# Substitutions in an antibody Fv against ClpS

The target was the ATP-dependent Clp protease adapter protein ClpS from Micrococcales.

Target sequence: MSISTLAEPVEQSAVENSPAQDASGEHPWSVVVWDDPINTMDYVSYVFQSYFGYGKERAEALMLQVHNGGKAVVSRGAREKAETDMMAMHSFGLQATVRKGSDV

Starting Fv, numbered sequentially along each chain: VH: QVQLQQSGPRLVRPSQTLSLTCAISGDSITNTNVLWSWIRQSPSRGLEWLGRTIFRGMWFNDYAVSVKSRITVNPDTSRNQFTLQLNSVTPEDTALYYCARFNGGGGRYAFDYWGQGTLVTVSS VL: QSALTQPASVSGSPGQSITISCTGTSSDVRSLKYLTWYQQHPDKAPKVLLYYVNKRASGVSSRFSGSKSGNTASLTISGLQAEDQADYHCSSFTMSNSGVFGGGTKLTVL

Modelled complex:
Amino acid sequence: MSISTLAEPVEQSAVENSPAQDASGEHPWSVVVWDDPINTMDYVSYVFQSYFGYGKERAEALMLQVHNGGKAVVSRGAREKAETDMMAMHSFGLQATVRKGSDV
Amino acid sequence: QVQLQQSGPRLVRPSQTLSLTCAISGDSITNTNVLWSWIRQSPSRGLEWLGRTIFRGMWFNDYAVSVKSRITVNPDTSRNQFTLQLNSVTPEDTALYYCARFNGGGGRYAFDYWGQGTLVTVSS
Amino acid sequence: QSALTQPASVSGSPGQSITISCTGTSSDVRSLKYLTWYQQHPDKAPKVLLYYVNKRASGVSSRFSGSKSGNTASLTISGLQAEDQADYHCSSFTMSNSGVFGGGTKLTVL
Repeated sequence: MSISTLAEPVEQSAVENSPAQDASGEHPWSVVVWDDPINTMDYVSYVFQSYFGYGKERAEALMLQVHNGGKAVVSRGAREKAETDMMAMHSFGLQATVRKGSDV
Repeated sequence: QVQLQQSGPRLVRPSQTLSLTCAISGDSITNTNVLWSWIRQSPSRGLEWLGRTIFRGMWFNDYAVSVKSRITVNPDTSRNQFTLQLNSVTPEDTALYYCARFNGGGGRYAFDYWGQGTLVTVSS
Repeated sequence: QSALTQPASVSGSPGQSITISCTGTSSDVRSLKYLTWYQQHPDKAPKVLLYYVNKRASGVSSRFSGSKSGNTASLTISGLQAEDQADYHCSSFTMSNSGVFGGGTKLTVL
């Protein structure tokens, strides 16, 4: 069981809205996980495998995007699913935000 | 108040295992907001991070590449302490060894409490 | 080889301001994000001064300030005092999740 208040992240966990691709079509919400100096690479990979059910290769690729690129989109979906996934990431001690739409 | 008290031998022969213990008071080794770390200091290399462990329902470790093949950090929850084991030491492992807590609480990312230091000499 | 480079020594007179630099390699950009400064007096363990580049630890004088520009972080000590004579270390974590310290800077107060 993870403690939901591990560390106060410098980047606040908040919902951000992107103006891109929000006209008449459906546009998925994205969950973004951000790098932090507390969690090990193995733990981050473990969270992506255990919560999302991703295979080891996909989970490690996402973990490397977080560690090497500073962030990764780890999940997409309807607003409620994205907010649920963001809160789950917080419960595991990861820094996460939700954005409307995708930047590609 | 958090205190880290180190213990262990100060003289180790080449090829043997260096073993140091860090006893924690004023905090729990299973505090999920912190990492428990080992750092050493020598005139030639300065401060050198060796490795760390963190509790996330189970233990996760990271080690410096330079010692990764020889190092183990072992938590002991029943004694509220953690140990450093460094195998196959050489005289180049002679250093002042510190245990330290790396705090992540409130975004205050720093080694905020250090043990008193243990000067370990590796010599035949 | 450390990914964080510091000058070996700096000096200043009481009342002056001095700056100590800590430069990351180009491959280690993320190490400066969590950059921390420590002060170490002889025969003592390091003591945290600043974390997250420019945030002062509890009880640290406002004479100590930090900044970052490009691949270089800086610790500035204003109103230099004799008790500031010490070693100063920068520290962070690399993109490969290893801890790292700079080589250290000896500050001499003249």

All structures and binding effects described here were predicted by computation, and none was measured.

## The light-chain loops and nearby heavy-chain positions

The first variant carried light-chain T94R/N97S. T94 had no stable contact with the target, while N97 lay against target M41 and H67. The pair was predicted to be deleterious, so the starting design remained the incumbent, the best design so far. R94 only grazed target D35, D36, P37 and H67, S97 made no lasting contact, and the binder shifted. Lost packing or the bulk of arginine could have been responsible.

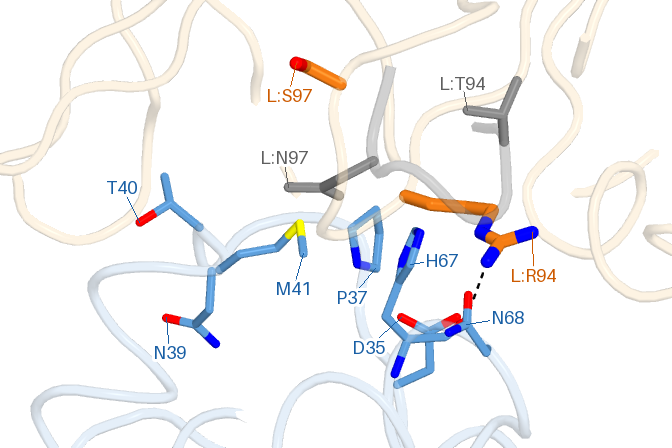
Light-chain T94R/N97S near target D35, P37, M41 and H67, with old side chains gray, new ones orange and target residues blue. Only one of the repeated predictions is pictured each time, with dashes for its possible hydrogen bonds; some don't hold up in repeat predictions, and the text doesn't count them.

Heavy-chain F60L came with light-chain Y34G. F60 had rested on target T40, D42, Y43 and Y46, while Y34 had hydrogen-bonded to the target D35 backbone and covered D36 and P37. By the model, this variant was far less likely to bind. It could not be placed reliably on the target, perhaps because two broad aromatic surfaces had gone at once.

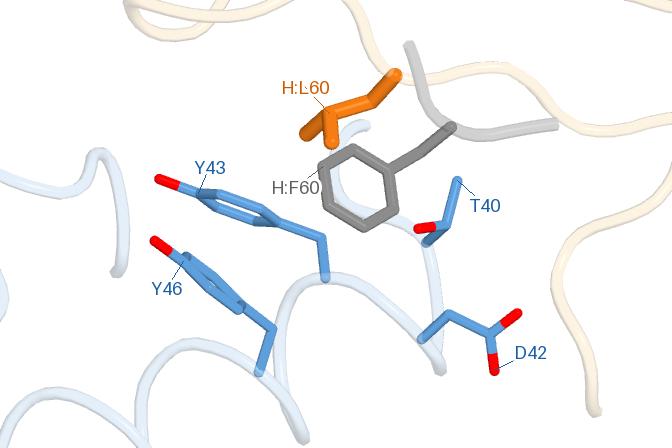
Heavy-chain F60L beside target T40, D42, Y43 and Y46.

Heavy-chain T32F changed a residue with no regular partner, and the accompanying light-chain F93M replaced a ring that touched target P37. The predicted effect was neutral, and neither substitution was kept. F32 reached target F92 and G93, and M93 still met P37, but contacts with target T40 and N68 were lost elsewhere. Gains and losses may have cancelled.

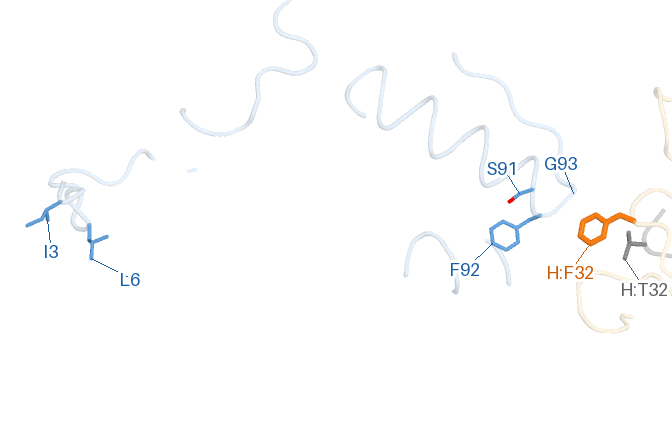
Heavy-chain T32F with target S91, F92 and G93.

Light-chain Y34K altered only the tyrosine lying along target D35, D36 and P37. It was predicted to be strongly deleterious, and no dependable binding geometry emerged. Although lysine might seem suited to two aspartates, its flexible chain probably could not replace a flat ring against proline.

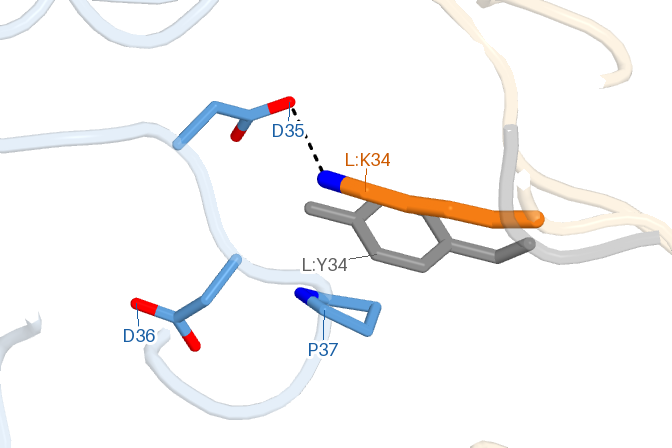
Light-chain Y34K beside target D35, D36 and P37.

Light-chain R30Y replaced an arginine that formed a salt bridge with target D35. The model judged binding less likely than for the incumbent. The variant's placement was uncertain, but losing a positive charge beside an aspartate was a plausible cause.

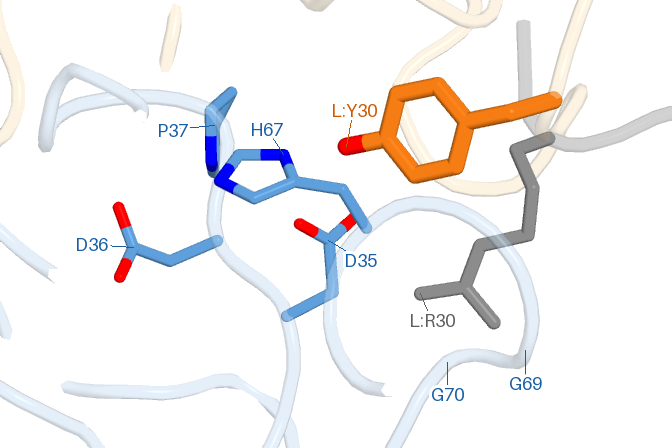
Light-chain R30Y, laid onto the earlier design's pose, near target D35, D36, P37 and H67.

Light-chain F93A reduced the ring on target P37 to a methyl group. This substitution was predicted to be beneficial, and the variant became the incumbent. A93 still touched P37 as the binder settled differently. Light-chain M95 gained target D35 and M41 while giving up N68, which light-chain R30 now reached, and some heavy-chain packing on target I38 and T40 disappeared. The ring may have stood in the way of a better fit.

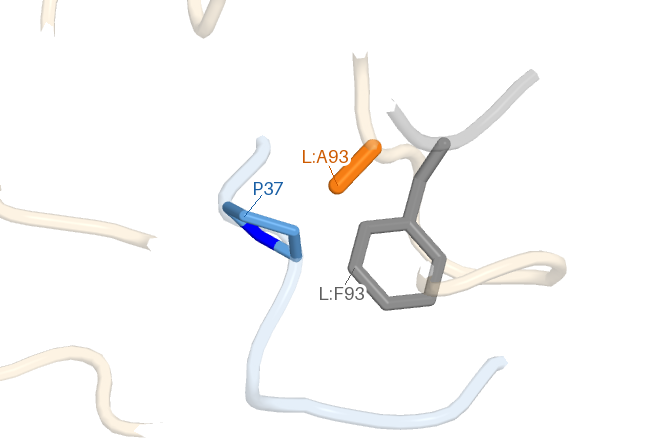
Light-chain F93A next to target P37.

## The heavy-chain loops over target P37 to Y46

Heavy-chain Y109N replaced a CDR-H3 tyrosine that packed against target P37 and I38 and hydrogen-bonded to Q95. Binding became far less likely, by the model. N109 retained only the P37 contact, and losses elsewhere included a salt bridge from light-chain K33 to target D35. Asparagine was probably too short to provide both the packing and the hydrogen bond.

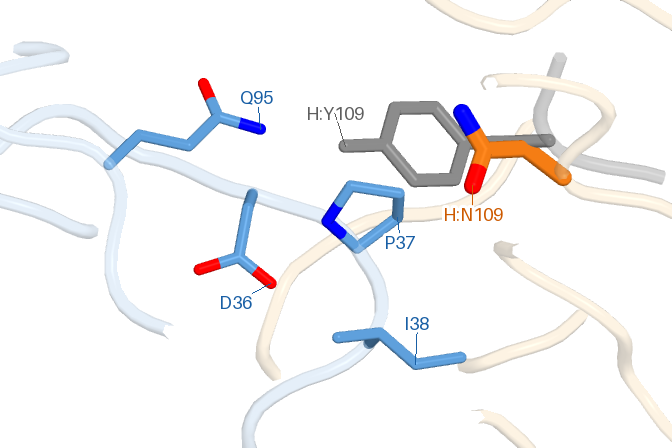
Heavy-chain Y109N with target D36, P37, I38 and Q95.

Heavy-chain R56K/G57V changed adjacent CDR-H2 residues. R56 had leaned on target Y43 and hydrogen-bonded to N39 and the F92 backbone, whereas G57 had no consistent contact. Predicted to be beneficial, the pair joined light-chain F93A in the incumbent. K56 kept the N39 and Y43 interactions, V57 packed against target Y46, and heavy-chain Y109 gained a hydrogen bond to target D36. The added nonpolar contact may have helped, though neither substitution was tested alone.

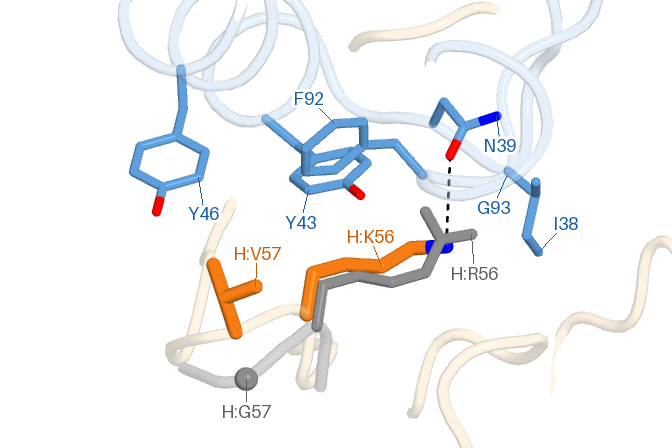
Heavy-chain R56K/G57V near target N39, Y43, Y46 and F92.

## The residues around target I38 and N39

Heavy-chain L35I was paired with light-chain M95D. L35 had touched target I38, and M95 had stretched across target D35, M41, V44, V66 and H67. The combination was predicted to be strongly deleterious. The binder shifted, and although I35 still met I38, D95 packed only against H67 and sat close to the negatively charged D35. Repulsion and lost hydrophobic packing were likely causes, but a cost from isoleucine could not be excluded.

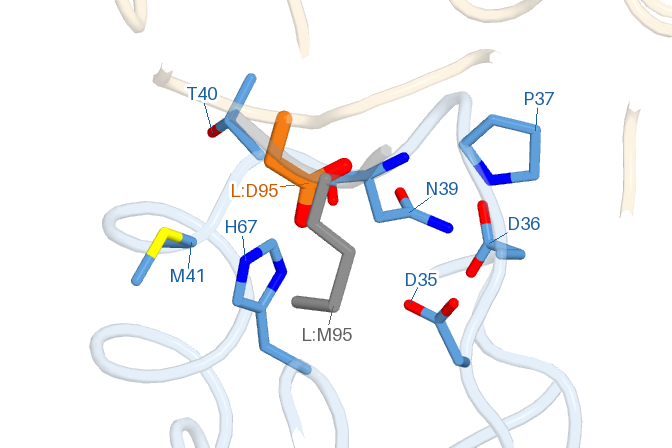
Light-chain M95D among target D35, M41 and H67.

Heavy-chain L35Y changed the same leucine beside target I38, this time alone. The model made this variant much less likely to bind. Y35 kept the packing and added a hydrogen bond to the I38 backbone, but heavy-chain F102 lost target P37, heavy-chain Y109 lost its bond to D36, and light-chain K33 lost its salt bridge. The larger ring seemingly disturbed more than its new bond repaid.

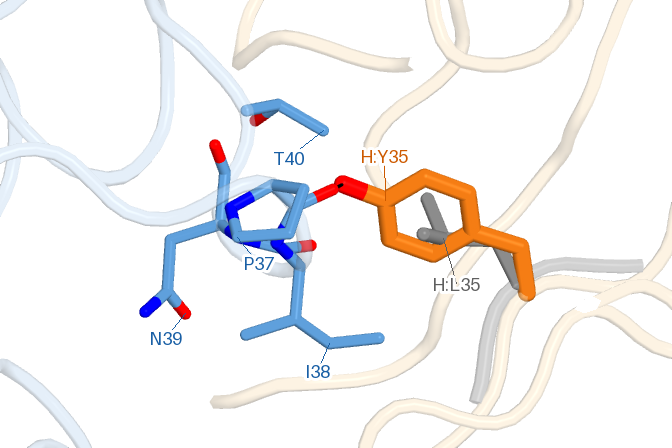
Heavy-chain L35Y beside target P37, I38, N39 and T40.

In heavy-chain K56L/F102W, the original lysine had engaged target N39 and Y43, and the phenylalanine had covered P37 and I38. A large deleterious effect was predicted, with no reliable bound arrangement. Leucine lacks a side-chain hydrogen-bond donor and tryptophan may have crowded the target loop, but there were no contacts to confirm either explanation.

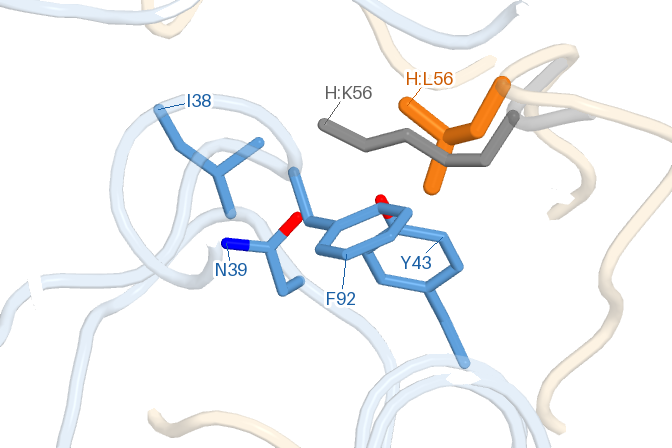
Heavy-chain K56L with target I38, N39, Y43 and F92.

Heavy-chain F102E replaced that same ring on target P37 and I38, while light-chain T94V changed a residue that brushed P37 and H67. Together they were predicted to be highly deleterious. E102 scarcely reached P37, V94 had no stable contact, and heavy-chain K56 lost its bond to target N39. A carboxylate was probably a poor partner for nonpolar proline and isoleucine, although its effect was not isolated.

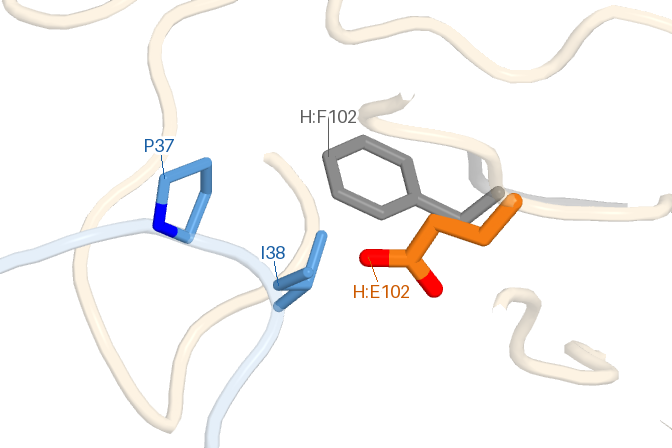
Heavy-chain F102E next to target P37 and I38.

Heavy-chain L35H/K56N revisited the leucine on target I38 and the lysine on N39 and Y43. This variant was far less likely to bind than the incumbent, by the model. H35 packed against I38 and bonded to its backbone, as tyrosine had, and heavy-chain Y109 again lost its bond to target D36. N56 kept Y43 but not N39. Both a ring at position 35 and a shorter donor at 56 may have contributed.

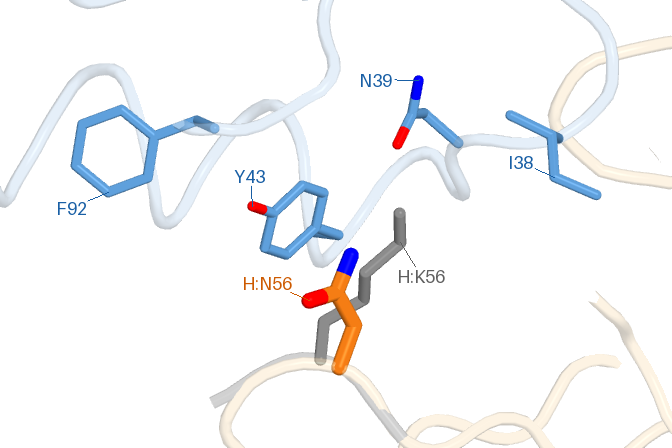
Heavy-chain K56N with target I38, N39, Y43 and F92.

Heavy-chain L35A/M58R replaced the leucine on target I38 and a methionine on target Y46. The prediction was beneficial, and both substitutions entered the incumbent. A35 hardly touched I38 and R58 had no lasting contact, but heavy-chain R52 now hydrogen-bonded to the target P37 and I38 backbone, and heavy-chain I54 regained I38. Alanine may have made room for these neighbours, in keeping with the trouble seen with rings there, though the share due to M58R was unknown.

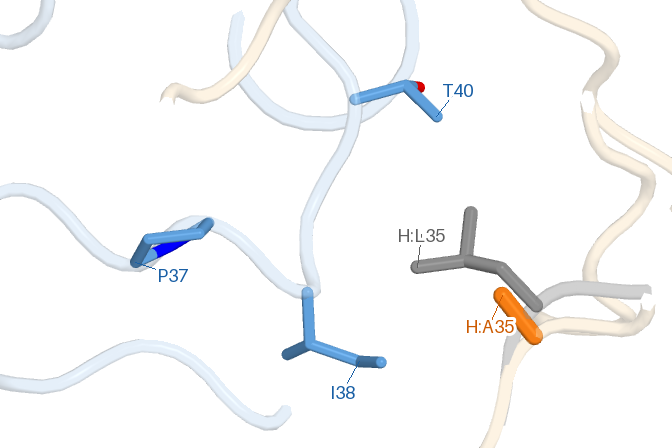
Heavy-chain L35A beside target P37, I38 and T40.

Heavy-chain R52N was combined with light-chain A93M. R52 had held the backbone of target P37 and I38, and A93 had touched P37. The model predicted a strongly deleterious effect. N52 merely skimmed target T40, M93 stayed on P37, and heavy-chain Y109 lost target D36. Asparagine probably lacked the reach of arginine, and renewed bulk at light-chain position 93 may have added to the cost.

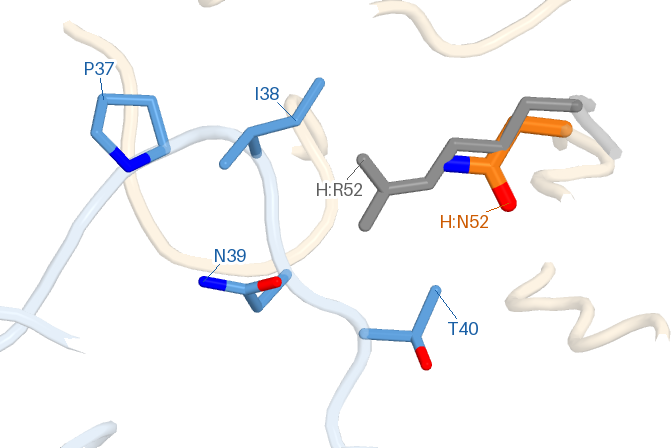
Heavy-chain R52N near target P37, I38, N39 and T40.

## The whole interface

The best design carried heavy-chain L35A/R56K/G57V/M58R and light-chain F93A. By the model, it was far more likely to bind than the starting Fv, and its interface was predicted with confidence.

Final sequence: VH: QVQLQQSGPRLVRPSQTLSLTCAISGDSITNTNVAWSWIRQSPSRGLEWLGRTIFKVRWFNDYAVSVKSRITVNPDTSRNQFTLQLNSVTPEDTALYYCARFNGGGGRYAFDYWGQGTLVTVSS VL: QSALTQPASVSGSPGQSITISCTGTSSDVRSLKYLTWYQQHPDKAPKVLLYYVNKRASGVSSRFSGSKSGNTASLTISGLQAEDQADYHCSSATMSNSGVFGGGTKLTVL

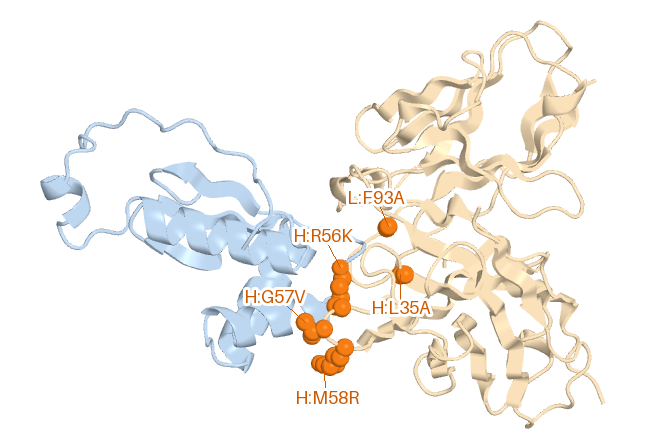
The final complex, with the target pale blue, the binder pale orange and side chains that differ from the start as orange spheres.

The predictions favored a binder that surrounded the target loop from D35 to N39. They preferred aromatic rings at light-chain Y34 and heavy-chain F102 and Y109, all against target P37, and long hydrogen-bond donors at heavy-chain R52 and K56 for the loop backbone and N39. Positive residues suited the edge near target D35, where light-chain K33 made the final salt bridge and light-chain R30 bonded to the target N68 backbone.

On the target helices, the favored side chains were hydrophobic: heavy-chain V57 and F60 around Y46, and light-chain M95 across M41, V44, M63 and H67. Alanine was preferred at light-chain position 93 and, less certainly, at heavy-chain position 35. The predictions argued against rings at heavy-chain 35, removing the key aromatics, shortening the donors to asparagine, and placing acids at light-chain 95 or heavy-chain 102, although several of these lessons rested on paired substitutions.